Scientist: How does a nanobody grip a mostly helical surface where nonpolar side chains lie among glutamates and arginines? That is the problem at this site on a putative pterin-4-alpha-carbinolamine dehydratase from Actinomycetes.

The target sequence is: MGLLDDDRITAALTELDGWQRDGDAIAKTFTFSSFGAAMAFMAAAAPRIDEMDHHPEWSNVYDRVTVRLSSHDAGGITERDVTLATVLEQVSGTVP

The starting nanobody is: QVQLQESGGGLVQAGGSLRLSCTTSGFLSSLYVHSWFRQAPGEEREFVGAINGFLDLTDYADSVEGRFTISRDNAKNTFYLQMNSLKTEDTAVYYCARGVLIDDRDLRGARFDVWGQGTQVTVSS

Backbone model:
Amino acid sequence: MGLLDDDRITAALTELDGWQRDGDAIAKTFTFSSFGAAMAFMAAAAPRIDEMDHHPEWSNVYDRVTVRLSSHDAGGITERDVTLATVLEQVSGTVP
Amino acid sequence: QVQLQESGGGLVQAGGSLRLSCTTSGFLSSLYVHSWFRQAPGEEREFVGAINGFLDLTDYADSVEGRFTISRDNAKNTFYLQMNSLKTEDTAVYYCARGVLIDDRDLRGARFDVWGQGTQVTVSS
């Protein structure tokens, strides 16, 4: 499993609404209906992240969760970052 | 939230063909695993096949390989199961599903959280 080239990163981002490239990472800010919903999102995502053994850099401010995904061991963006983005998208759909 | 709906099930004679459709309520993304499962009465739901367009991977159960093919039509937000050379043992309720990968390149081991309602396929001898 290695680095995605620019064309493959671009292709993935066209299918990931609200995600953008940020240097050696892909990033999105998720906005929820409340602080409680933002916390519920992070809590629901945690066991999936543990199962994948691939962790985001993320932070919460009020009703928002800002997520940055990168593969530090590979020095950039890999298929696992794209996969984690799909996991977070699926979990976000379960929270109001 | 994405919803899946199967169509195209019915009664067909052994040796015949049938095409099932699974329409998604949103964009048919290549990043997810799209899969077919089936369940005969009194049996466990079993994997039939899966596709991931981003990784360009397919996987089929041994019992259907060479006879069944999964394909996608992004313009219609639909993926298909083409079933050829049908056998009576293919009789089952067929479900489409969408999953997320957990282990890279293991389509069968994906986590399937979104499921259709199922469509009956009956193969008569």
């Amino acid at each position: 499993m290695g680095l995605l080239d620019d064309d493959r990163i671009t292709a993935a981002l066209t299918e990931l609404d609200g995600w953008q490239r940020d240097g050696d990472a892909i990033a999105k800010t998720f906005t929820f209906s409340s602080f409680g919903a933002a916390m519920a999102f992070m809590a629901a995502a945690a066991p999936r992240i543990d199962e994948m053994d691939h962790h985001p850099e993320w932070s919460n401010v009020y009703d928002r969760v800002t997520v940055r995904l990168s593969s530090h061991d590979a020095g950039g963006i890999t298929e696992r970052d794209v996969t984690l983005a799909t996991v977070l998208e699926q979990v976000s759909g379960t929270v109001p | 939230q994405v919803q899946l709906q199967e169509s195209g099930g019915g009664l067909v004679q052994a040796g015949g063909s049938l095409r099932l459709s699974c329409t998604t309520s949103g964009f048919l993304s290549s990043l997810y695993v799209h899969s077919w499962f089936r369940q005969a009465p009194g049996e466990e739901r079993e994997f039939v096949g899966a596709i991931n367009g981003f990784l360009d991977l397919t996987d089929y159960a041994d019992s259907v390989e060479g006879r069944f093919t999964i394909s996608r039509d992004n313009a219609k937000n639909t993926f298909y199961l083409q079933m050829n050379s049908l056998k009576t043992e293919d009789t089952a309720v067929y479900y489409c599903a969408r999953g997320v990968l957990i282990d890279d390149r293991d389509l069968r081991g994906a986590r399937f959280d979104v499921w259709g309602q199922g469509t009956q396929v009956t193969v008569s001898s």

Colleague: Every structure and binding outcome here is computed, and none is measured. Numbering runs sequentially along each chain, with no antibody scheme, and all edits are in the nanobody.

Scientist: What does leucine 31 to tyrosine do in CDR1?

Colleague: The design scores far below the start. Leu31 nestles among the target's Ala12, Glu15, Leu16, Val82 and Thr86. The tyrosine design has no reliable pose, but a larger ring with a polar tip plausibly fits that largely nonpolar patch badly.

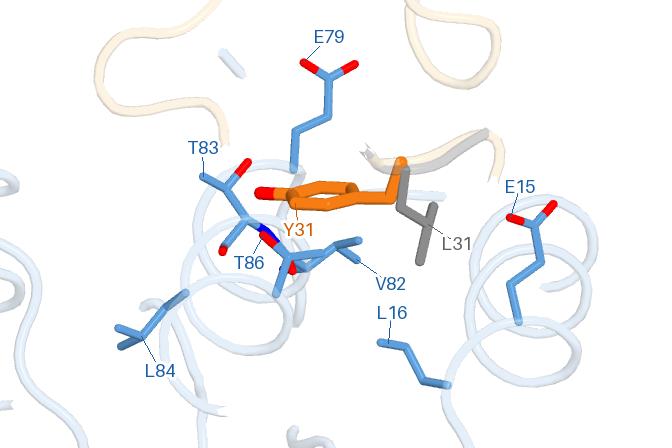
Leucine 31 (gray) to tyrosine (orange), overlaid on the earlier pose, with target residues in blue, including Glu15, Leu16, Val82 and Thr86. In every panel, a dashed line is a polar contact in that particular model; some don't hold up in repeat predictions, and the text doesn't count them.

Scientist: And serine 29 to glutamate, in the same loop?

Colleague: Predicted affinity is much lower. Ser29 hydrogen bonds to the target's Glu15. The new complex cannot be placed confidently, so repulsion between the carboxylates is only a likely explanation.

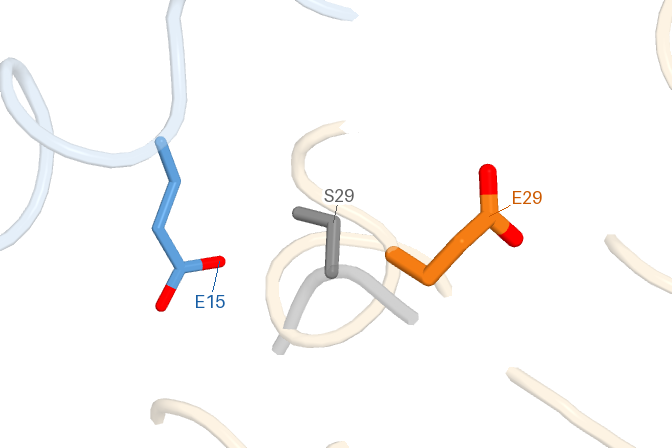
Serine 29 to glutamate, overlaid on the earlier pose beside target Glu15.

Scientist: What about phenylalanine 27 to tyrosine?

Colleague: It is predicted to bind worse. Either ring at this CDR1 position rests against the target's Glu15, so the contacts don't explain the cost of the hydroxyl.

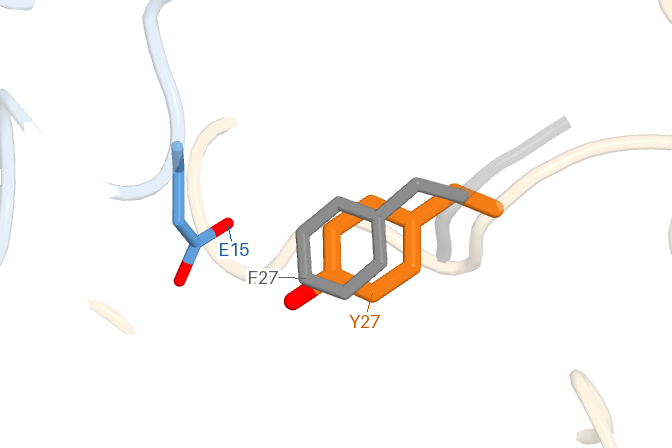
Phenylalanine 27 to tyrosine, with target Glu15.

Scientist: How does serine 30 to aspartate fare?

Colleague: Predicted binding is essentially unchanged. This CDR1 residue keeps its backbone hydrogen bond to the target's Glu15, while its side chain gives up a hydrogen bond and brings a negative charge close. Perhaps the backbone contact matters more. Ser30 stays.

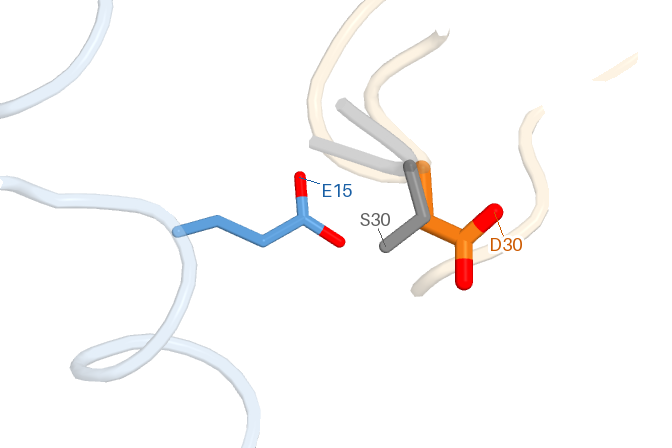
Serine 30 to aspartate, with target Glu15.

Scientist: What happens with serine 29 to lysine?

Colleague: Predicted binding is improved, and this becomes the working design. Where serine hydrogen bonds to the target's Glu15, lysine lies against that residue and bonds to its backbone. The binder's Leu31 gains a backbone hydrogen bond to Glu15, while Phe27 loses its contact there. Given the glutamate result, positive charge seems to suit this acidic edge.

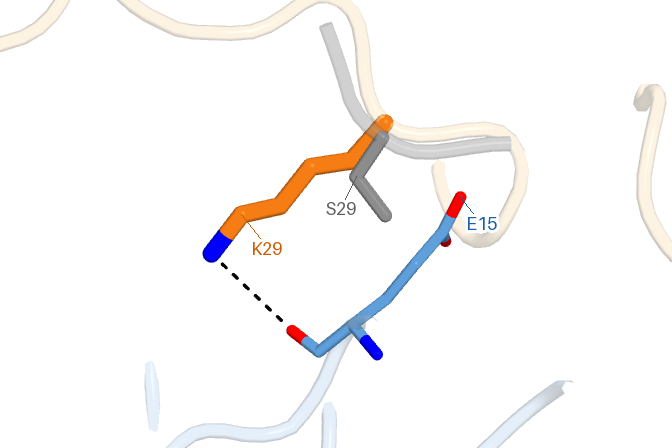
Serine 29 to lysine, with target Glu15.

Scientist: In CDR3, what about arginine 111 to phenylalanine?

Colleague: It scores above the working design and is carried forward. Arg111 forms a salt bridge with the target's Glu51 but also presses against the like-charged Arg48. Phenylalanine lies against target Arg48 and Gln90, probably keeping the packing without the repulsion. Elsewhere, the binder's Ile102 reaches target Met52 and its Asp104 hydrogen bonds to target Thr83, though its Asp113 loses a salt bridge to Arg48.

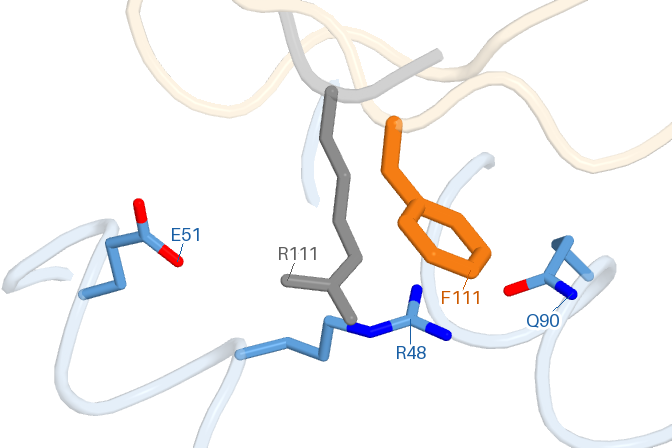
Arginine 111 to phenylalanine, with target Arg48, Glu51 and Gln90.

Scientist: And leucine 55 to arginine, in CDR2?

Colleague: Predicted affinity is lower. Leu55 simply rests on the target's Glu79. Arginine adds a salt bridge to it, plus hydrogen bonds to its backbone and to target Thr83, while the binder's Asp104 loses its own bond to Thr83. The new polar contacts may not repay the cost of stripping water from a flexible, charged side chain.

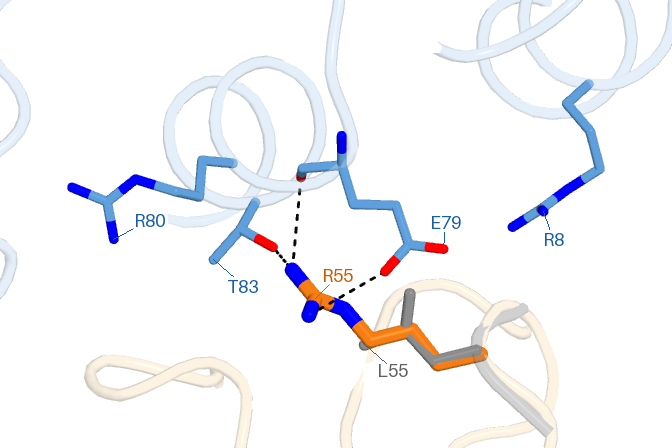
Leucine 55 to arginine, with target Arg8, Glu79, Arg80 and Thr83.

Scientist: What does leucine 101 to histidine give?

Colleague: It scores about level with the working design. Leu101, in CDR3, only grazes the target's Met52, Thr83 and Val87. Histidine sits against Thr83 and hydrogen bonds to it, but the closer contact brings no clear benefit, so leucine remains.

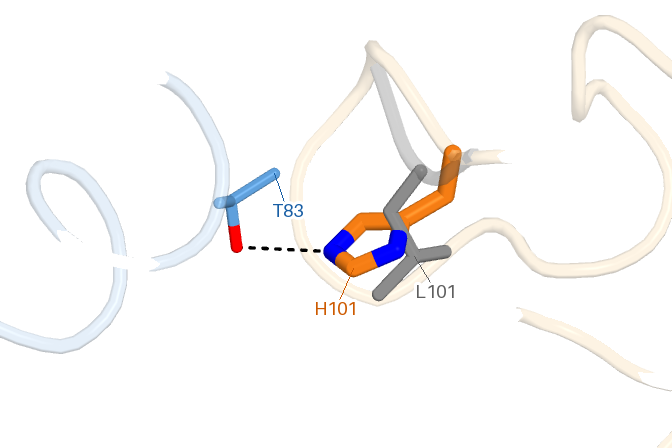
Leucine 101 to histidine, with target Thr83.

Scientist: How about phenylalanine 111 to aspartate?

Colleague: Predicted binding is reduced. Aspartate makes a salt bridge with the target's Arg48 and a backbone hydrogen bond to its Gln90, but the ring's packing against both is gone, as is the bond from binder Asp104 to target Thr83. Covering this surface appears to be worth more than matching its charge.

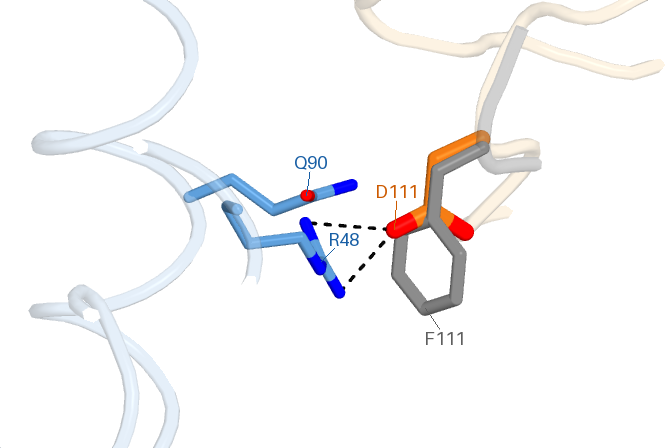
Phenylalanine 111 to aspartate, with target Arg48 and Gln90.

Scientist: Back in CDR1, what about tyrosine 32 to arginine?

Colleague: That design is predicted to bind far worse. Tyr32 leans on the target's Thr86, and no trustworthy pose emerges with arginine. The ring may supply a flat, firm surface that a flexible charged chain cannot replace.

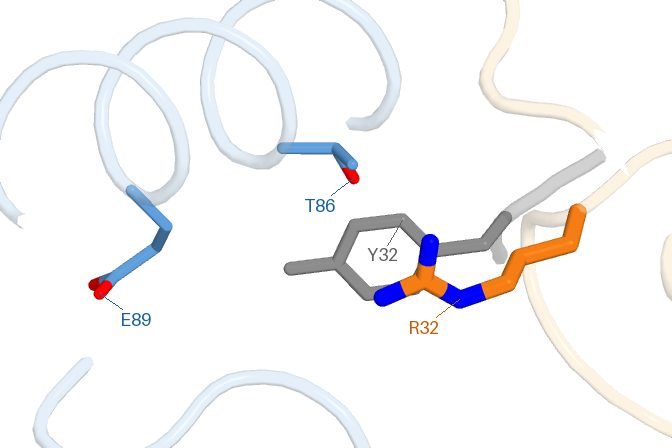
Tyrosine 32 to arginine, overlaid on the earlier pose with target Thr86 and Glu89.

Scientist: And arginine 105 to tyrosine, in CDR3?

Colleague: Predicted affinity is about the same. In the working design Arg105 only brushes the target's Glu79, and tyrosine meets target Met1 instead. Neither contact seems decisive, and arginine stays.

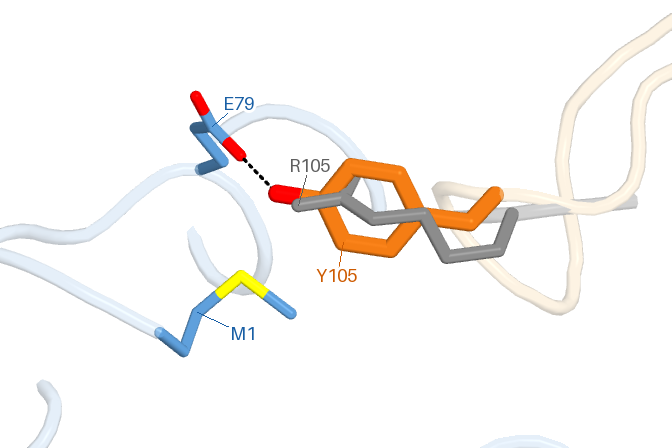
Arginine 105 to tyrosine, with target Met1 and Glu79.

Scientist: What comes of leucine 31 to histidine?

Colleague: Predicted binding is sharply reduced. Leu31 fits against the target's Glu15, Leu16 and Val82, with a backbone hydrogen bond to Glu15. Histidine, like tyrosine, leaves the pose uncertain, which suggests that this patch prefers an aliphatic side chain to a ring bearing polar atoms.

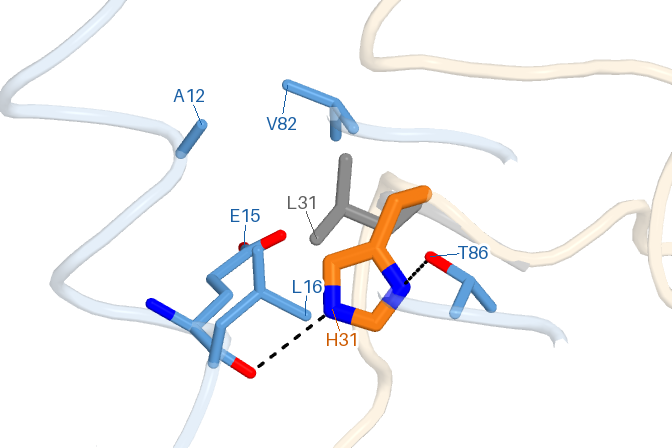
Leucine 31 to histidine, overlaid on the earlier pose with target Ala12, Glu15, Leu16, Val82 and Thr86.

Scientist: How does leucine 55 to threonine do?

Colleague: It scores far below the working design. The shorter threonine hardly reaches the target's Glu79, where leucine makes firm contact. Since arginine reaches it and still does worse than leucine, both length and nonpolar character probably count.

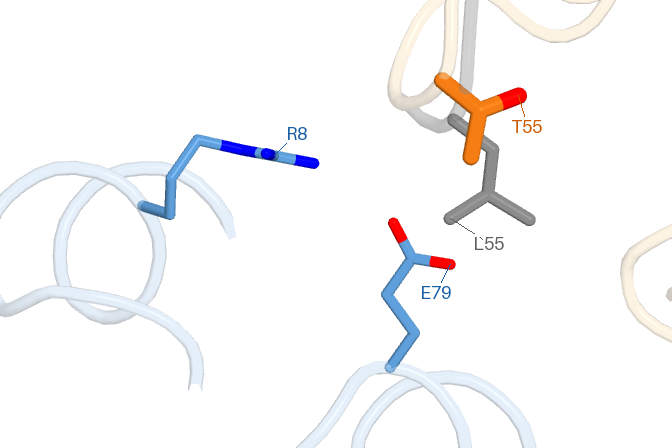
Leucine 55 to threonine, with target Arg8 and Glu79.

Scientist: What about valine 100 to leucine, in CDR3?

Colleague: Predicted affinity is lower. Both side chains contact the target's Thr86, Val87 and Gln90, but with leucine, binder Asp104 loses its hydrogen bond to target Thr83 and binder Asp113 its packing against Gln90. The extra bulk may shift the loop.

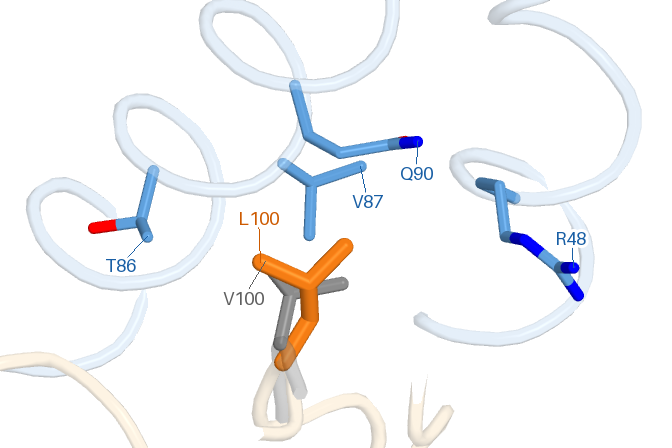
Valine 100 to leucine, with target Arg48, Thr86, Val87 and Gln90.

Scientist: And aspartate 113 to serine?

Colleague: Predicted binding is effectively unchanged. Serine loses aspartate's packing against the target's Gln90 but keeps a hydrogen bond to it, and the binder's Arg98 also bonds there. The charge at this CDR3 position looks dispensable, though the edit isn't kept.

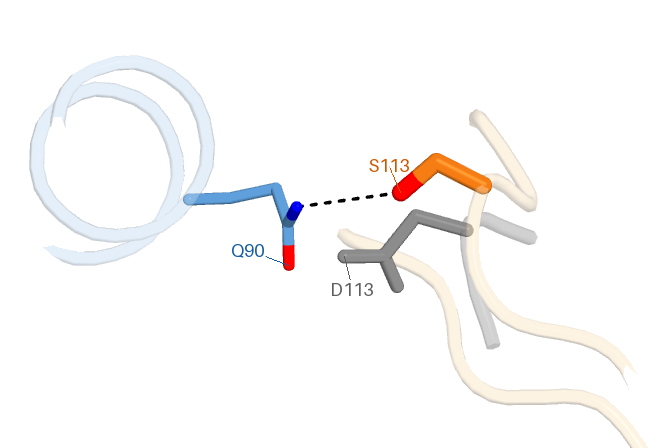
Aspartate 113 to serine, with target Gln90.

Scientist: What does leucine 101 to glutamine do?

Colleague: It is predicted to bind worse. Glutamine, like leucine, only skims the target's Thr83 and Val87, and binder Asp104 loses its bond to Thr83. A polar group here may need a hydrogen bond, such as histidine makes, just to break even.

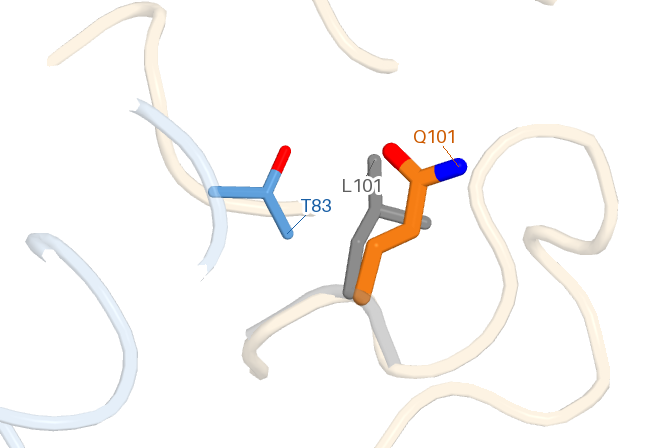
Leucine 101 to glutamine, with target Thr83.

Scientist: How about aspartate 103 to arginine, also in CDR3?

Colleague: Predicted affinity is higher, making this the working design. Asp103 has no lasting target contact, and arginine only just reaches the target's Glu51. Next door, binder Asp104 gains a salt bridge with target Arg80, losing its bond to Thr83 and its closeness to the like-charged Glu79. Binder Leu31 also regains contact with target Ala12. The benefit may be indirect, through a resettled loop and a better charge match to an acidic surface.

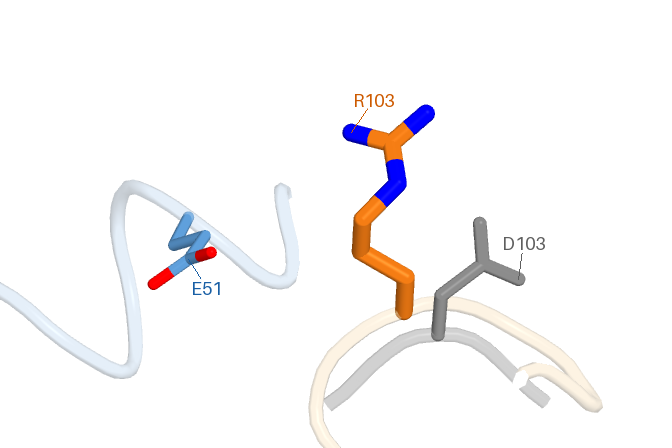
Aspartate 103 to arginine, with target Glu51.

Scientist: On this background, what does leucine 55 to arginine do?

Colleague: It scores far below the working design. Arginine keeps leucine's contact with the target's Glu79 and again adds a salt bridge. However, the binder's Leu31, Phe54 and Asp104 lose packing against target Ala12, Leu4 and Arg80, respectively, suggesting that arginine disturbs the wider fit.

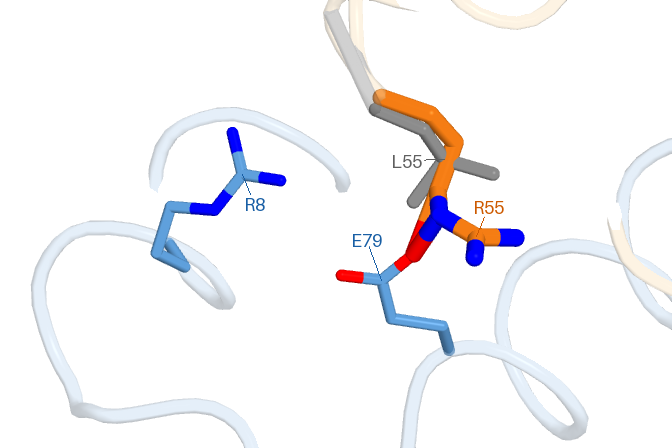
Leucine 55 to arginine, with target Arg8 and Glu79.

Scientist: Which design is best overall?

Colleague: The one combining serine 29 to lysine, arginine 111 to phenylalanine and aspartate 103 to arginine. It is predicted to bind far better than the start, with a confidently modelled interface.

Its sequence is: QVQLQESGGGLVQAGGSLRLSCTTSGFLKSLYVHSWFRQAPGEEREFVGAINGFLDLTDYADSVEGRFTISRDNAKNTFYLQMNSLKTEDTAVYYCARGVLIRDRDLRGAFFDVWGQGTQVTVSS

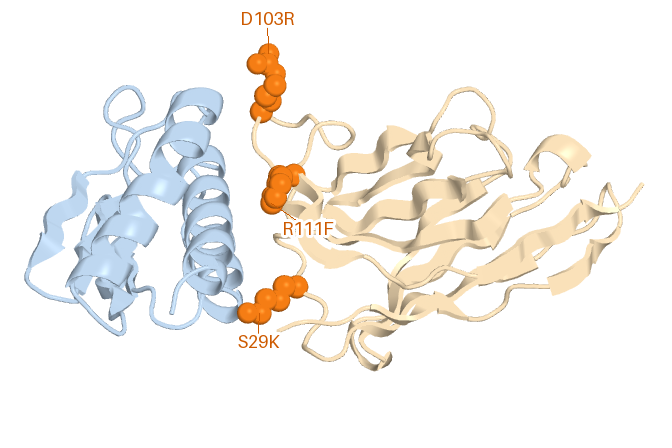
The final complex, with the target pale blue, the binder pale orange and the side chains that differ from the start as orange spheres.

Scientist: So what does this target want from a binder?

Colleague: The predictions favor closely fitted nonpolar and aromatic contacts: the binder's Leu31 against target Ala12, Leu16 and Val82, its Tyr32 and compact Val100 around target Thr86, its Leu55 on target Glu79, and its Phe111 across target Arg48 and Gln90. Binder Phe54 and Ile102 add packing, though no edit tests them.

Around these, they favor positive charge at binder positions 29, where lysine forms a salt bridge with target Asp17 in the final model, and 103, near target Glu51. Binder positions 30, 105 and 113 tolerate the edits tried. The predictions argue against glutamate at 29, tyrosine at 27, polar rings at 31, arginine at 32, extra bulk at 100 and an unpaired polar group at 101. At 55 and 111, they favor keeping a nonpolar side chain even when a salt bridge is within reach.